Nanobody mutations at the surface of a toxin

An aspartate on a strand of the target toxin marks this binding site, with other acidic residues beside it and hydrophobic side chains on either flank. The binder is a nanobody. All structures and binding effects described here are computed, and none is measured.

Target sequence: MIKNKSIRYSFKKNEFLKEQRDISFEDVILALESGKLLDDIEHPNKEKYPNQNIFIILIEIKDYVYLVPYVEDDTSIFLKTIIPSRQMNKKYNKGVSK

Starting nanobody: QVQLVESGGGLVQAGGSLRLSCTASGYTFIFTLMAWYRQAPGKERELVAAITKRGVAVYADSVKGRFTISRDNTKNTVSLQMDSLKPEDTAVYYCNARWTNLATGEVYDFWGQGTQVTVSS

Here is the predicted structure of the unmutated complex.
Amino acid sequence: MIKNKSIRYSFKKNEFLKEQRDISFEDVILALESGKLLDDIEHPNKEKYPNQNIFIILIEIKDYVYLVPYVEDDTSIFLKTIIPSRQMNKKYNKGVSK
Amino acid sequence: QVQLVESGGGLVQAGGSLRLSCTASGYTFIFTLMAWYRQAPGKERELVAAITKRGVAVYADSVKGRFTISRDNTKNTVSLQMDSLKPEDTAVYYCNARWTNLATGEVYDFWGQGTQVTVSS
């Protein structure tokens, strides 16, 4: 549970991520539960995505940093997708935040 | 210049409690994440807990249920309530503050000097 809210995601999107990117929302949840959250920020394009936020996380089995856009309501956090980030990986995966 | 100042460390008996506090100064923005790390002699520095500006808190498995992180965004102050302390919690505890701007790629990462926590049997 994050912020006392349930974590939800699209089953169909998760199957796509597993098949096409070898990554899953379960990997994200494990990273959050094991303290691999690097940051949590508002989406920089507020005009197009005004209520969207982004987890920046380290996925240890990939040894790589990912962006996880999400939205939230009063009861839940909905994970939208999982995007590898070369920029954030360069900044974070050099031992900055162990 | 950004400075992080920790306080609240000390000596406590096993089963006791301490509250750490860290206040950031010398800046004009609210850090996107603040955290506590610890380092025991001969060990690597490890995350204890982190809390984001948006209120997302994460914990190391070893402290879940015993430690509670909180922050005051208006003062950029982060606190760690440590209950049911064990001798293995003995370490220097470091405050960490971070600011990520994804649009520009800027990442600022600041550390305090550390405060000693010693838990006796």

Residues are numbered sequentially along each chain, not by an antibody scheme. Mutations are always in the nanobody, and toxin residues are marked as the target's. Each candidate is built from and compared with the current lead, initially the starting nanobody.

1. Do p.Thr52Ile, p.Gly55Arg and p.Arg98His damage predicted binding? They do, severely, and no reliable complex emerges. In the current lead, Thr52 in CDR2 hydrogen-bonds to target Asp40, Gly55 grazes target Lys3, and Arg98 in CDR3 bonds to the backbone of target Leu38. Isoleucine has no hydroxyl and histidine has less reach than arginine, but the causes cannot be separated.

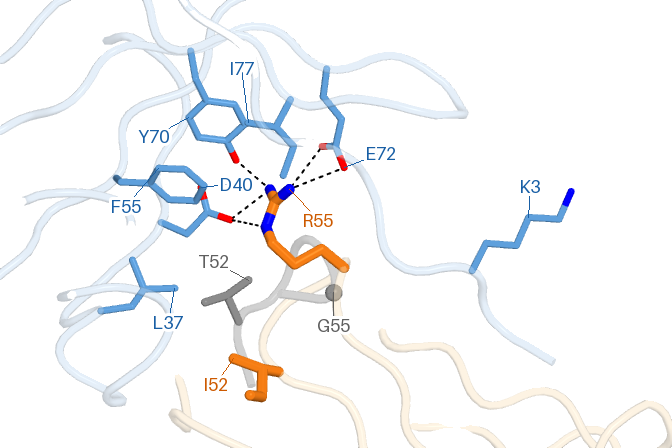
Mutations p.Gly55Arg and p.Thr52Ile near target Lys3 and Asp40, with old side chains gray, new ones orange and target residues blue. Throughout, dashed lines are the polar contacts of just the one model drawn; some don't hold up in repeat predictions, and the text doesn't count them.

2. How would you characterise the impact of p.Val56Ile, p.Trp99Arg and p.Leu102Ile on the bound state? It is predicted to be stabilised, and this candidate becomes the current lead. Residue 56 keeps target Ile2, Lys3 and Phe55 but leaves Leu37, residue 102 loses target Leu67, and residue 99 still only brushes target Asp39. Elsewhere, Thr100 gains a backbone hydrogen bond to target Asp39, and Gly105 gains one to target Lys91. These bonds may help, though no single mutation can be credited.

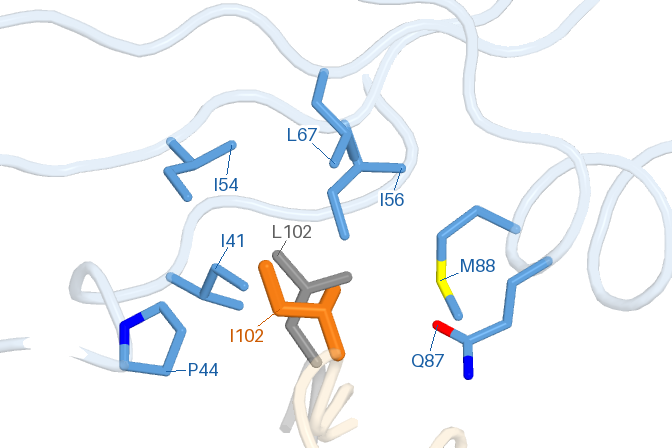
Mutation p.Leu102Ile among target Ile41, Pro44, Leu67 and Met88.

3. Should I expect p.Arg54Ser, p.Gly55Ala and p.Ile56Glu to leave binding intact, or change it? Expect a large change for the worse, with no dependable model of the complex. Serine cannot reproduce the salt bridge from Arg54 to target Glu72. Glutamate puts a charge where Ile56 meets target Ile2 and Phe55, plausibly a costly setting for it.

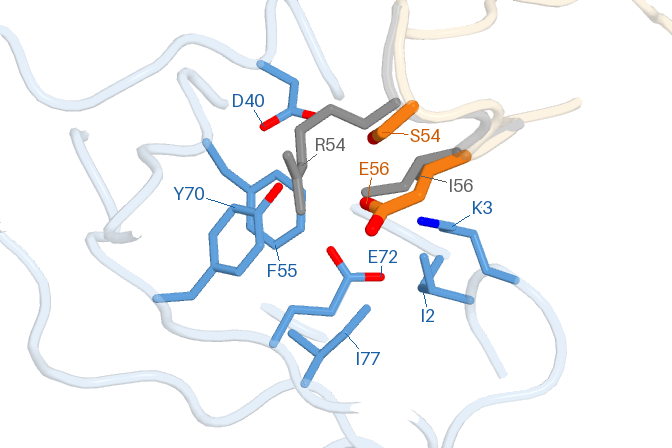
Mutations p.Ile56Glu and p.Arg54Ser, overlaid on the current lead's pose near target Ile2, Phe55 and Glu72.

4. Claim: the candidate with p.Tyr59His and p.Arg98Lys binds about as well as the current lead. True or false? False; it is predicted to bind worse. Lys98 still rests against target Tyr92 but loses the hydrogen bond to the backbone of target Leu38, suggesting that positive charge alone cannot replace arginine. His59 skims less of the target than tyrosine does, and neighbouring Val58 loses target Gly35 and Leu37, so either mutation may contribute.

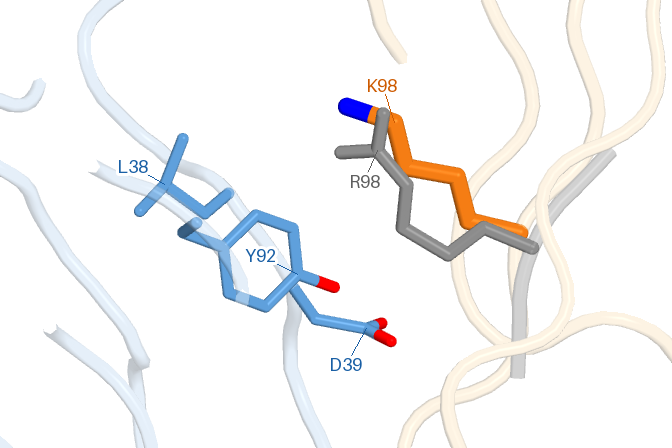
Mutation p.Arg98Lys beside target Leu38, Asp39 and Tyr92.

5. Assess whether p.Leu33Val, p.Thr100Ile and p.Gly105Glu damage binding. They do; predicted binding suffers greatly. Val33 in CDR1 still touches target Asp39, and Glu105 adds a hydrogen bond to target Gln87. Ile100, however, lacks the hydroxyl that bonds to target Asp39 and Tyr92, a likely cost. The pose also shifts, and Ile56 loses target Ile2 and Lys3.

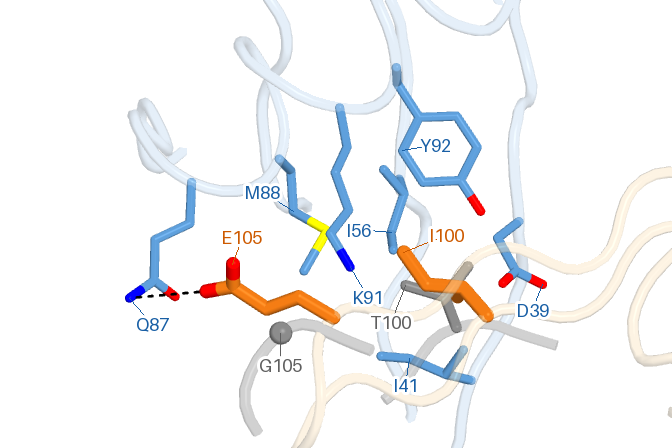
Mutations p.Thr100Ile and p.Gly105Glu near target Asp39, Gln87, Lys91 and Tyr92.

6. What do p.Ile102Leu and p.Ala103Ser do to the bound state? Its predicted stability is about the same, and the current lead stays. Leu102 regains target Leu67, while Ser103, like alanine, only grazes target Pro44. The extra contact may be offset elsewhere, as Ile56 loses target Lys3 and Gly105 loses its bond to target Lys91.

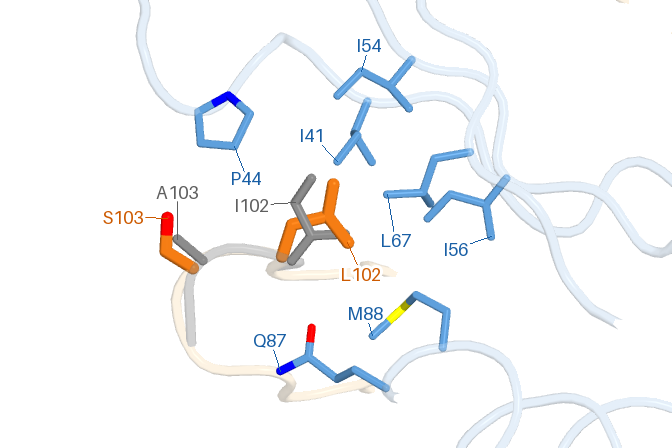
Mutations p.Ile102Leu and p.Ala103Ser near target Ile41, Pro44 and Leu67.

7. Should I expect p.Ile56Gly and p.Val107Thr to preserve binding, or change it? They change it much for the worse in the prediction, leaving the binding position uncertain. Glycine removes the side chain that covers target Ile2 and Phe55. Threonine adds polarity where Val107 in CDR3 lies against target Lys91 and Tyr92. Both could weaken hydrophobic contact.

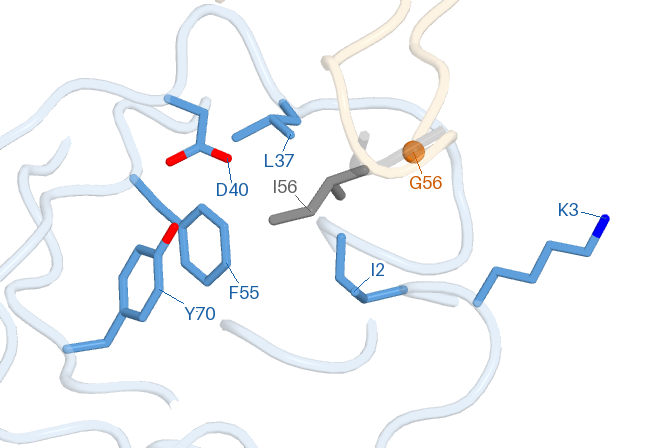
Mutation p.Ile56Gly near target Ile2, Lys3 and Phe55.

8. Claim: p.Ile102Met with p.Val107Met binds about as well as the current lead. True or false? False; modelled binding is weaker. Met102 trades target Pro44 for Leu67, and Met107 keeps target Lys91 and Tyr92. Farther away, Thr32, Ile56 and Val58 lose target Ile41, Lys3 and Gly35 respectively, although Ile56 gains target Tyr70. The long, flexible methionines may seat the nanobody less snugly.

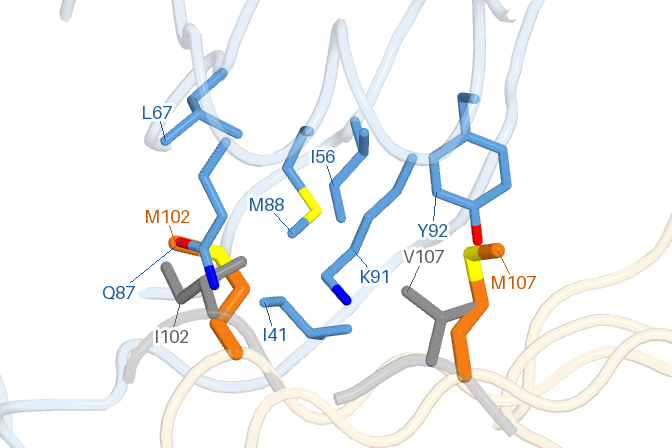
Mutations p.Ile102Met and p.Val107Met near target Leu67, Met88, Lys91 and Tyr92.

9. Do p.Thr52Ser, p.Ile102Leu and p.Ala103Ser damage binding? They don't; predicted binding improves, and all are carried into the new current lead. Leu102 again reaches target Leu67, and Ser103 remains peripheral. That pair makes little difference in candidate 6, which points to p.Thr52Ser, at least in this combination. Serine keeps threonine's hydrogen bond and contact with target Asp40, so the contacts do not explain its advantage.

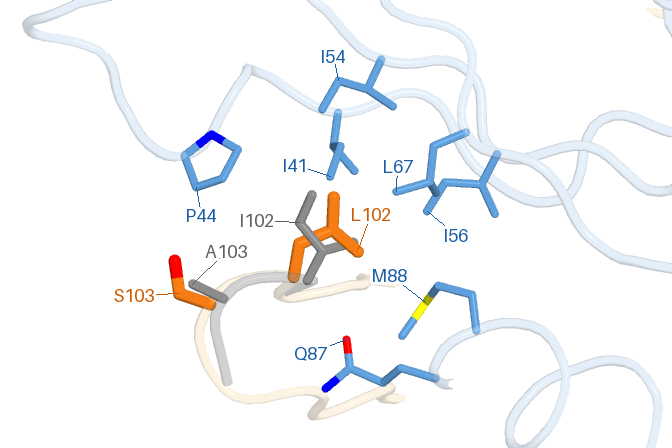
Mutations p.Ile102Leu and p.Ala103Ser near target Pro44, Leu67 and Met88.

10. How would you characterise the impact of p.Ser52Asp, p.Arg54Gly and p.Tyr59Ile? The modelled bound state is greatly destabilised, and no trustworthy pose is found. Aspartate replaces a hydrogen-bond donor to target Asp40 with a like charge, while glycine removes the salt bridge to target Glu72. Both probably suit this acidic patch poorly, and the part played by Ile59 is unknown.

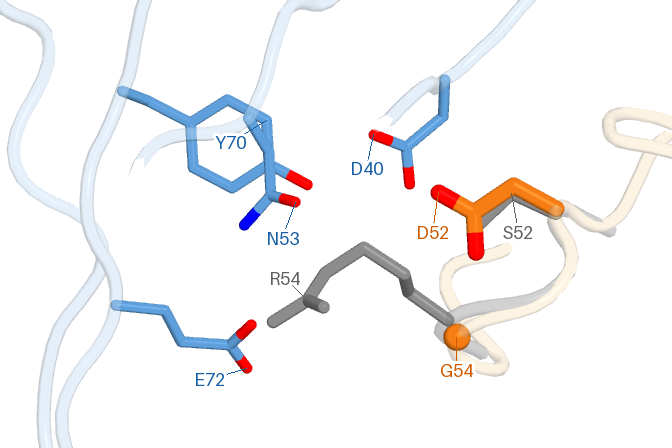
Mutations p.Ser52Asp and p.Arg54Gly, overlaid on the current lead's pose near target Asp40 and Glu72.

11. Should I expect p.Leu33Pro, p.Thr100Ser and p.Thr104Ser to leave binding intact? No; expect it to be far worse, without a credible placement on the target. Leu33 lies against target Leu37 and Asp39, and proline could distort the backbone there. Ser100 retains a hydroxyl but lacks the methyl that may help threonine fit against target Ile56 and Met88. Thr104 only skims target Gln87 to begin with.

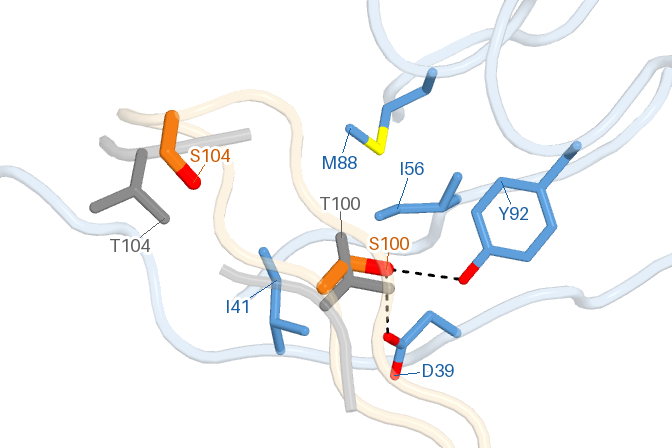
Mutations p.Thr100Ser and p.Thr104Ser, with target Asp39, Ile56, Met88 and Tyr92.

12. Claim: p.Phe31Pro with p.Glu106Thr binds about as well as the current lead. True or false? False; it is predicted to bind better and becomes the current lead. Neither position touches the target consistently, before or after, so direct contacts offer no explanation. Proline might stiffen CDR1, or removing a negative charge from CDR3 might help near an acidic surface, but both ideas are conjecture.

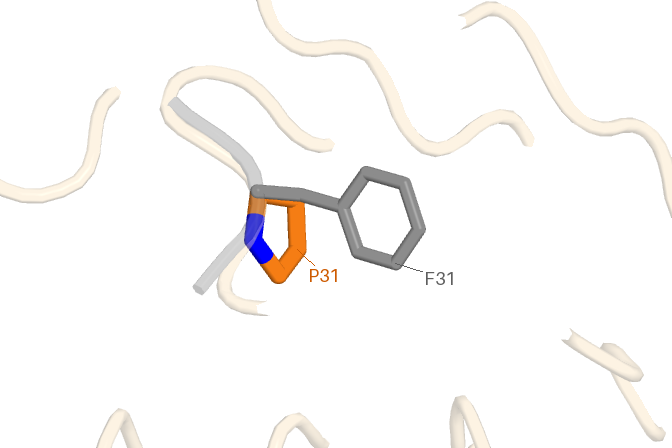
Mutation p.Phe31Pro, with no target residue close enough to be drawn.

13. Assess whether p.Leu33Asp, p.Gly55Tyr and p.Val58Ser damage binding. They do; predicted binding falls steeply, and the complex cannot be modelled with confidence. Asp33 would bring a negative charge up to target Asp39. Ser58 would make a poor substitute for valine against target Leu32, Gly35 and Leu37, in the helix and loop preceding the acidic strand. Tyr55 adds bulk whose effect cannot be separated.

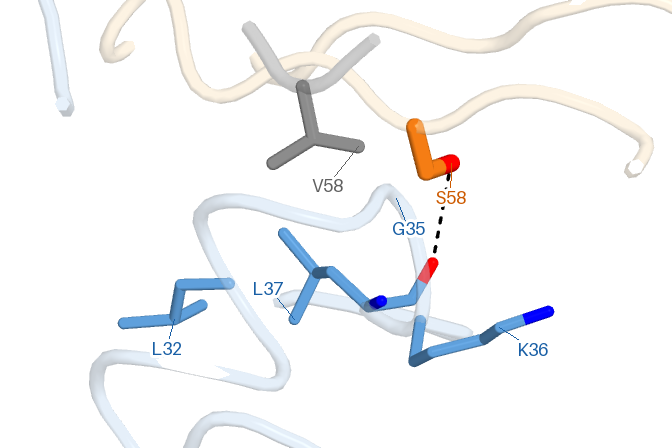
Mutation p.Val58Ser near target Leu32, Gly35 and Leu37.

14. What is the impact of p.Thr100Leu and p.Thr104Asn on the bound state? It is predicted to be strongly destabilised. Leu100 still touches target Asp39, Ile56 and Met88, but the backbone hydrogen bond to target Asp39 and the side-chain bonds to target Asp39 and Tyr92 disappear. Leu33 and Leu102 also lose target Leu37 and Leu67 respectively. Since residue 104 only brushes target Gln87 in either form, position 100 is the likelier cause.

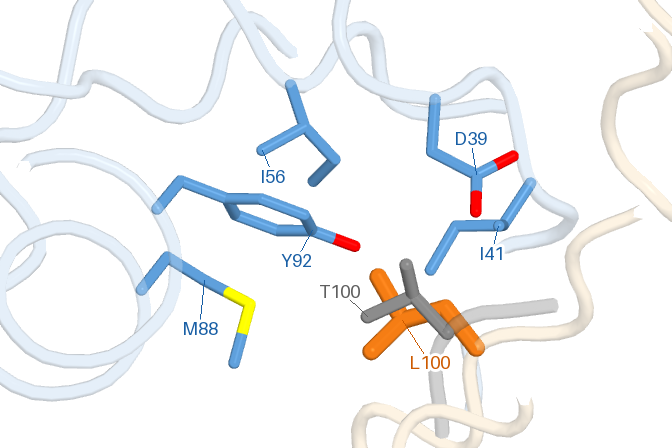
Mutation p.Thr100Leu among target Asp39, Ile56, Met88 and Tyr92.

15. Should I expect p.Arg54His, p.Ile56Phe and p.Ser103Ala to leave binding intact, or change it? Expect a change for the worse. In the current lead, Arg54 forms a salt bridge with target Asp40 and hydrogen-bonds to target Asn53, Tyr70 and the backbone of Asp40 and Ile41. His54 keeps only a backbone bond to target Lys3 and contact with target Asn53. Phe56 exchanges target Lys3 for Ile77, and Ala103 stays peripheral. The lost polar network is a plausible cause.

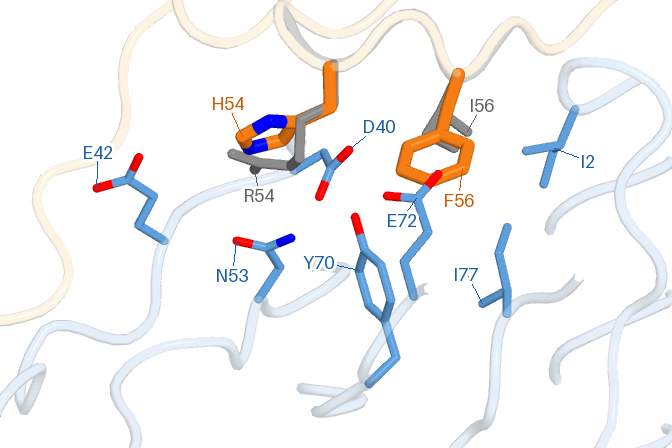
Mutations p.Ile56Phe and p.Arg54His near target Ile2, Asp40, Asn53, Tyr70 and Ile77.

16. Claim: the candidate with p.Arg54Leu, p.Tyr59Phe and p.Val107Pro matches the current lead in binding. True or false? False; it is predicted to bind far worse, with no settled pose. Leucine's side chain offers no hydrogen bonds to the polar surroundings of position 54, and proline may bend CDR3 away from target Lys91 and Tyr92. Tyr59 bonds to target Gly35 backbone to backbone, which phenylalanine could in principle preserve.

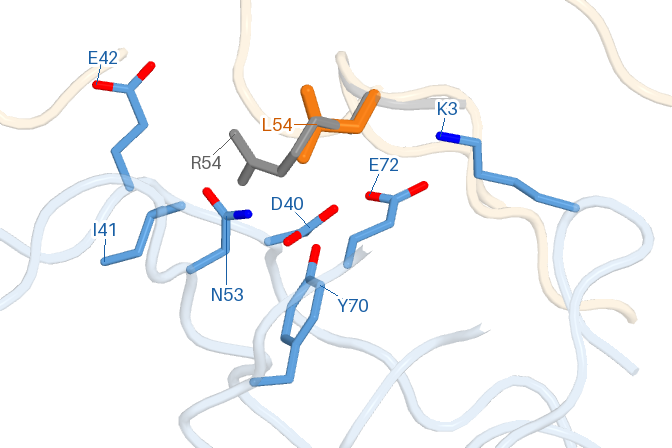
Mutation p.Arg54Leu, overlaid on the current lead's pose near target Asp40, Asn53 and Tyr70.

17. Do p.Val58Lys, p.Tyr59Ser and p.Arg98Leu damage binding? They do; the predicted loss is large, and no convincing complex forms. Lys58 would put a charge beside target Leu32 and Leu37, while Ser59 removes the neighbouring ring. Leu98 cannot supply arginine's hydrogen bond to the backbone of target Leu38. Any of these could contribute.

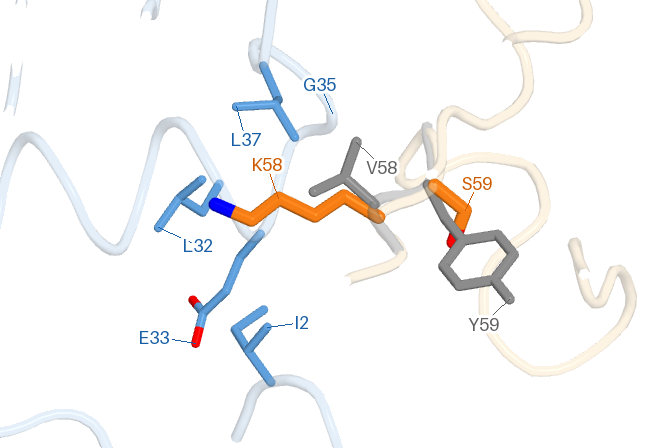
Mutations p.Val58Lys and p.Tyr59Ser, overlaid on the current lead's pose near target Leu32, Gly35 and Leu37.

18. How would you characterise the impact of p.Arg54Asn, p.Gly55Phe and p.Leu102Tyr? The predicted stability of the bound state is essentially unaltered, and the current lead stays. Asn54 gives up the salt bridge but hydrogen-bonds to target Lys3, Tyr70 and Glu72, suggesting that a neutral polar network can serve here. Phe55 only grazes target Lys3, and Ile56 gains target Leu37. Tyr102 loses target Pro44 but keeps target Ile41, Leu67 and Met88.

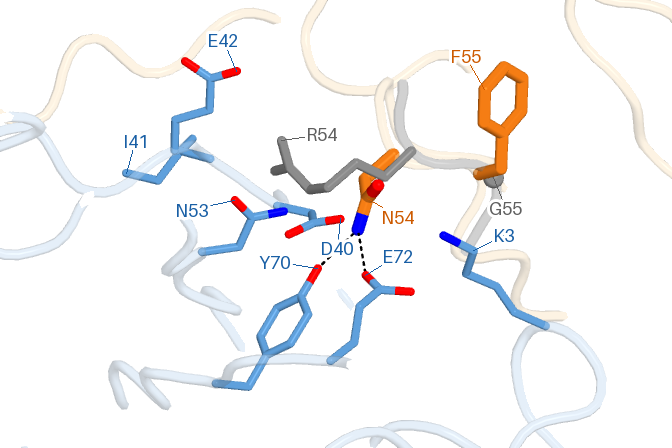
Mutations p.Arg54Asn and p.Gly55Phe near target Lys3, Asp40, Tyr70 and Glu72.

Candidate 12 is the best design overall, with a confidently modelled interface and far better predicted binding than the start. It carries p.Phe31Pro, p.Thr52Ser, p.Val56Ile, p.Trp99Arg, p.Ala103Ser and p.Glu106Thr, with position 102 restored to leucine.

Final nanobody: QVQLVESGGGLVQAGGSLRLSCTASGYTFIPTLMAWYRQAPGKERELVAAISKRGIAVYADSVKGRFTISRDNTKNTVSLQMDSLKPEDTAVYYCNARRTNLSTGTVYDFWGQGTQVTVSS

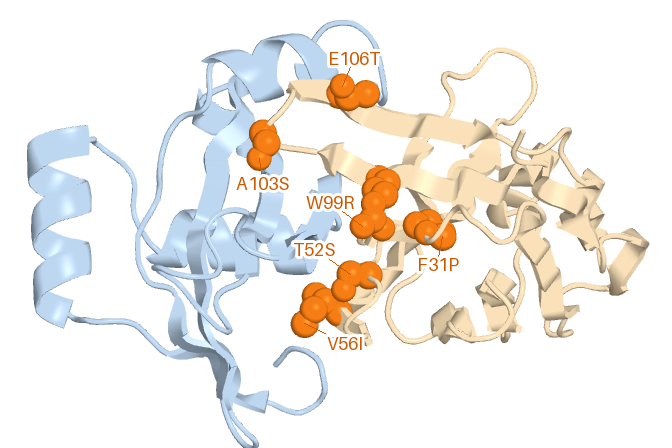
The whole final complex, with the target pale blue, the nanobody pale orange and side chains that differ from the start shown as orange spheres.

The predictions favor hydrogen-bond donors along the target's acidic strand. Thr32 and Thr100 serve target Asp39, with Thr100 also reaching target Tyr92, and Ser52 serves target Asp40. Arg98 bonds to the backbone of target Leu38. Position 54 appears to need a side chain that makes several polar contacts, as arginine does and asparagine can in one combination.

Around that strand, the predictions favor medium-sized hydrophobic side chains: Leu33 against target Leu37, Ile56 against target Ile2 and Phe55, Val58 against target Leu32 and Leu37, and Val107 against target Lys91 and Tyr92. Position 102, facing target Ile41 and Met88, accepts leucine or isoleucine, and tyrosine in one combination.

The predictions weigh against acidic residues facing target Asp39 or Asp40, charged or very small residues at nanobody positions 56 and 58, and the tested replacements for Arg98 and Thr100. Because these mutations always come in groups, each preference remains an inference.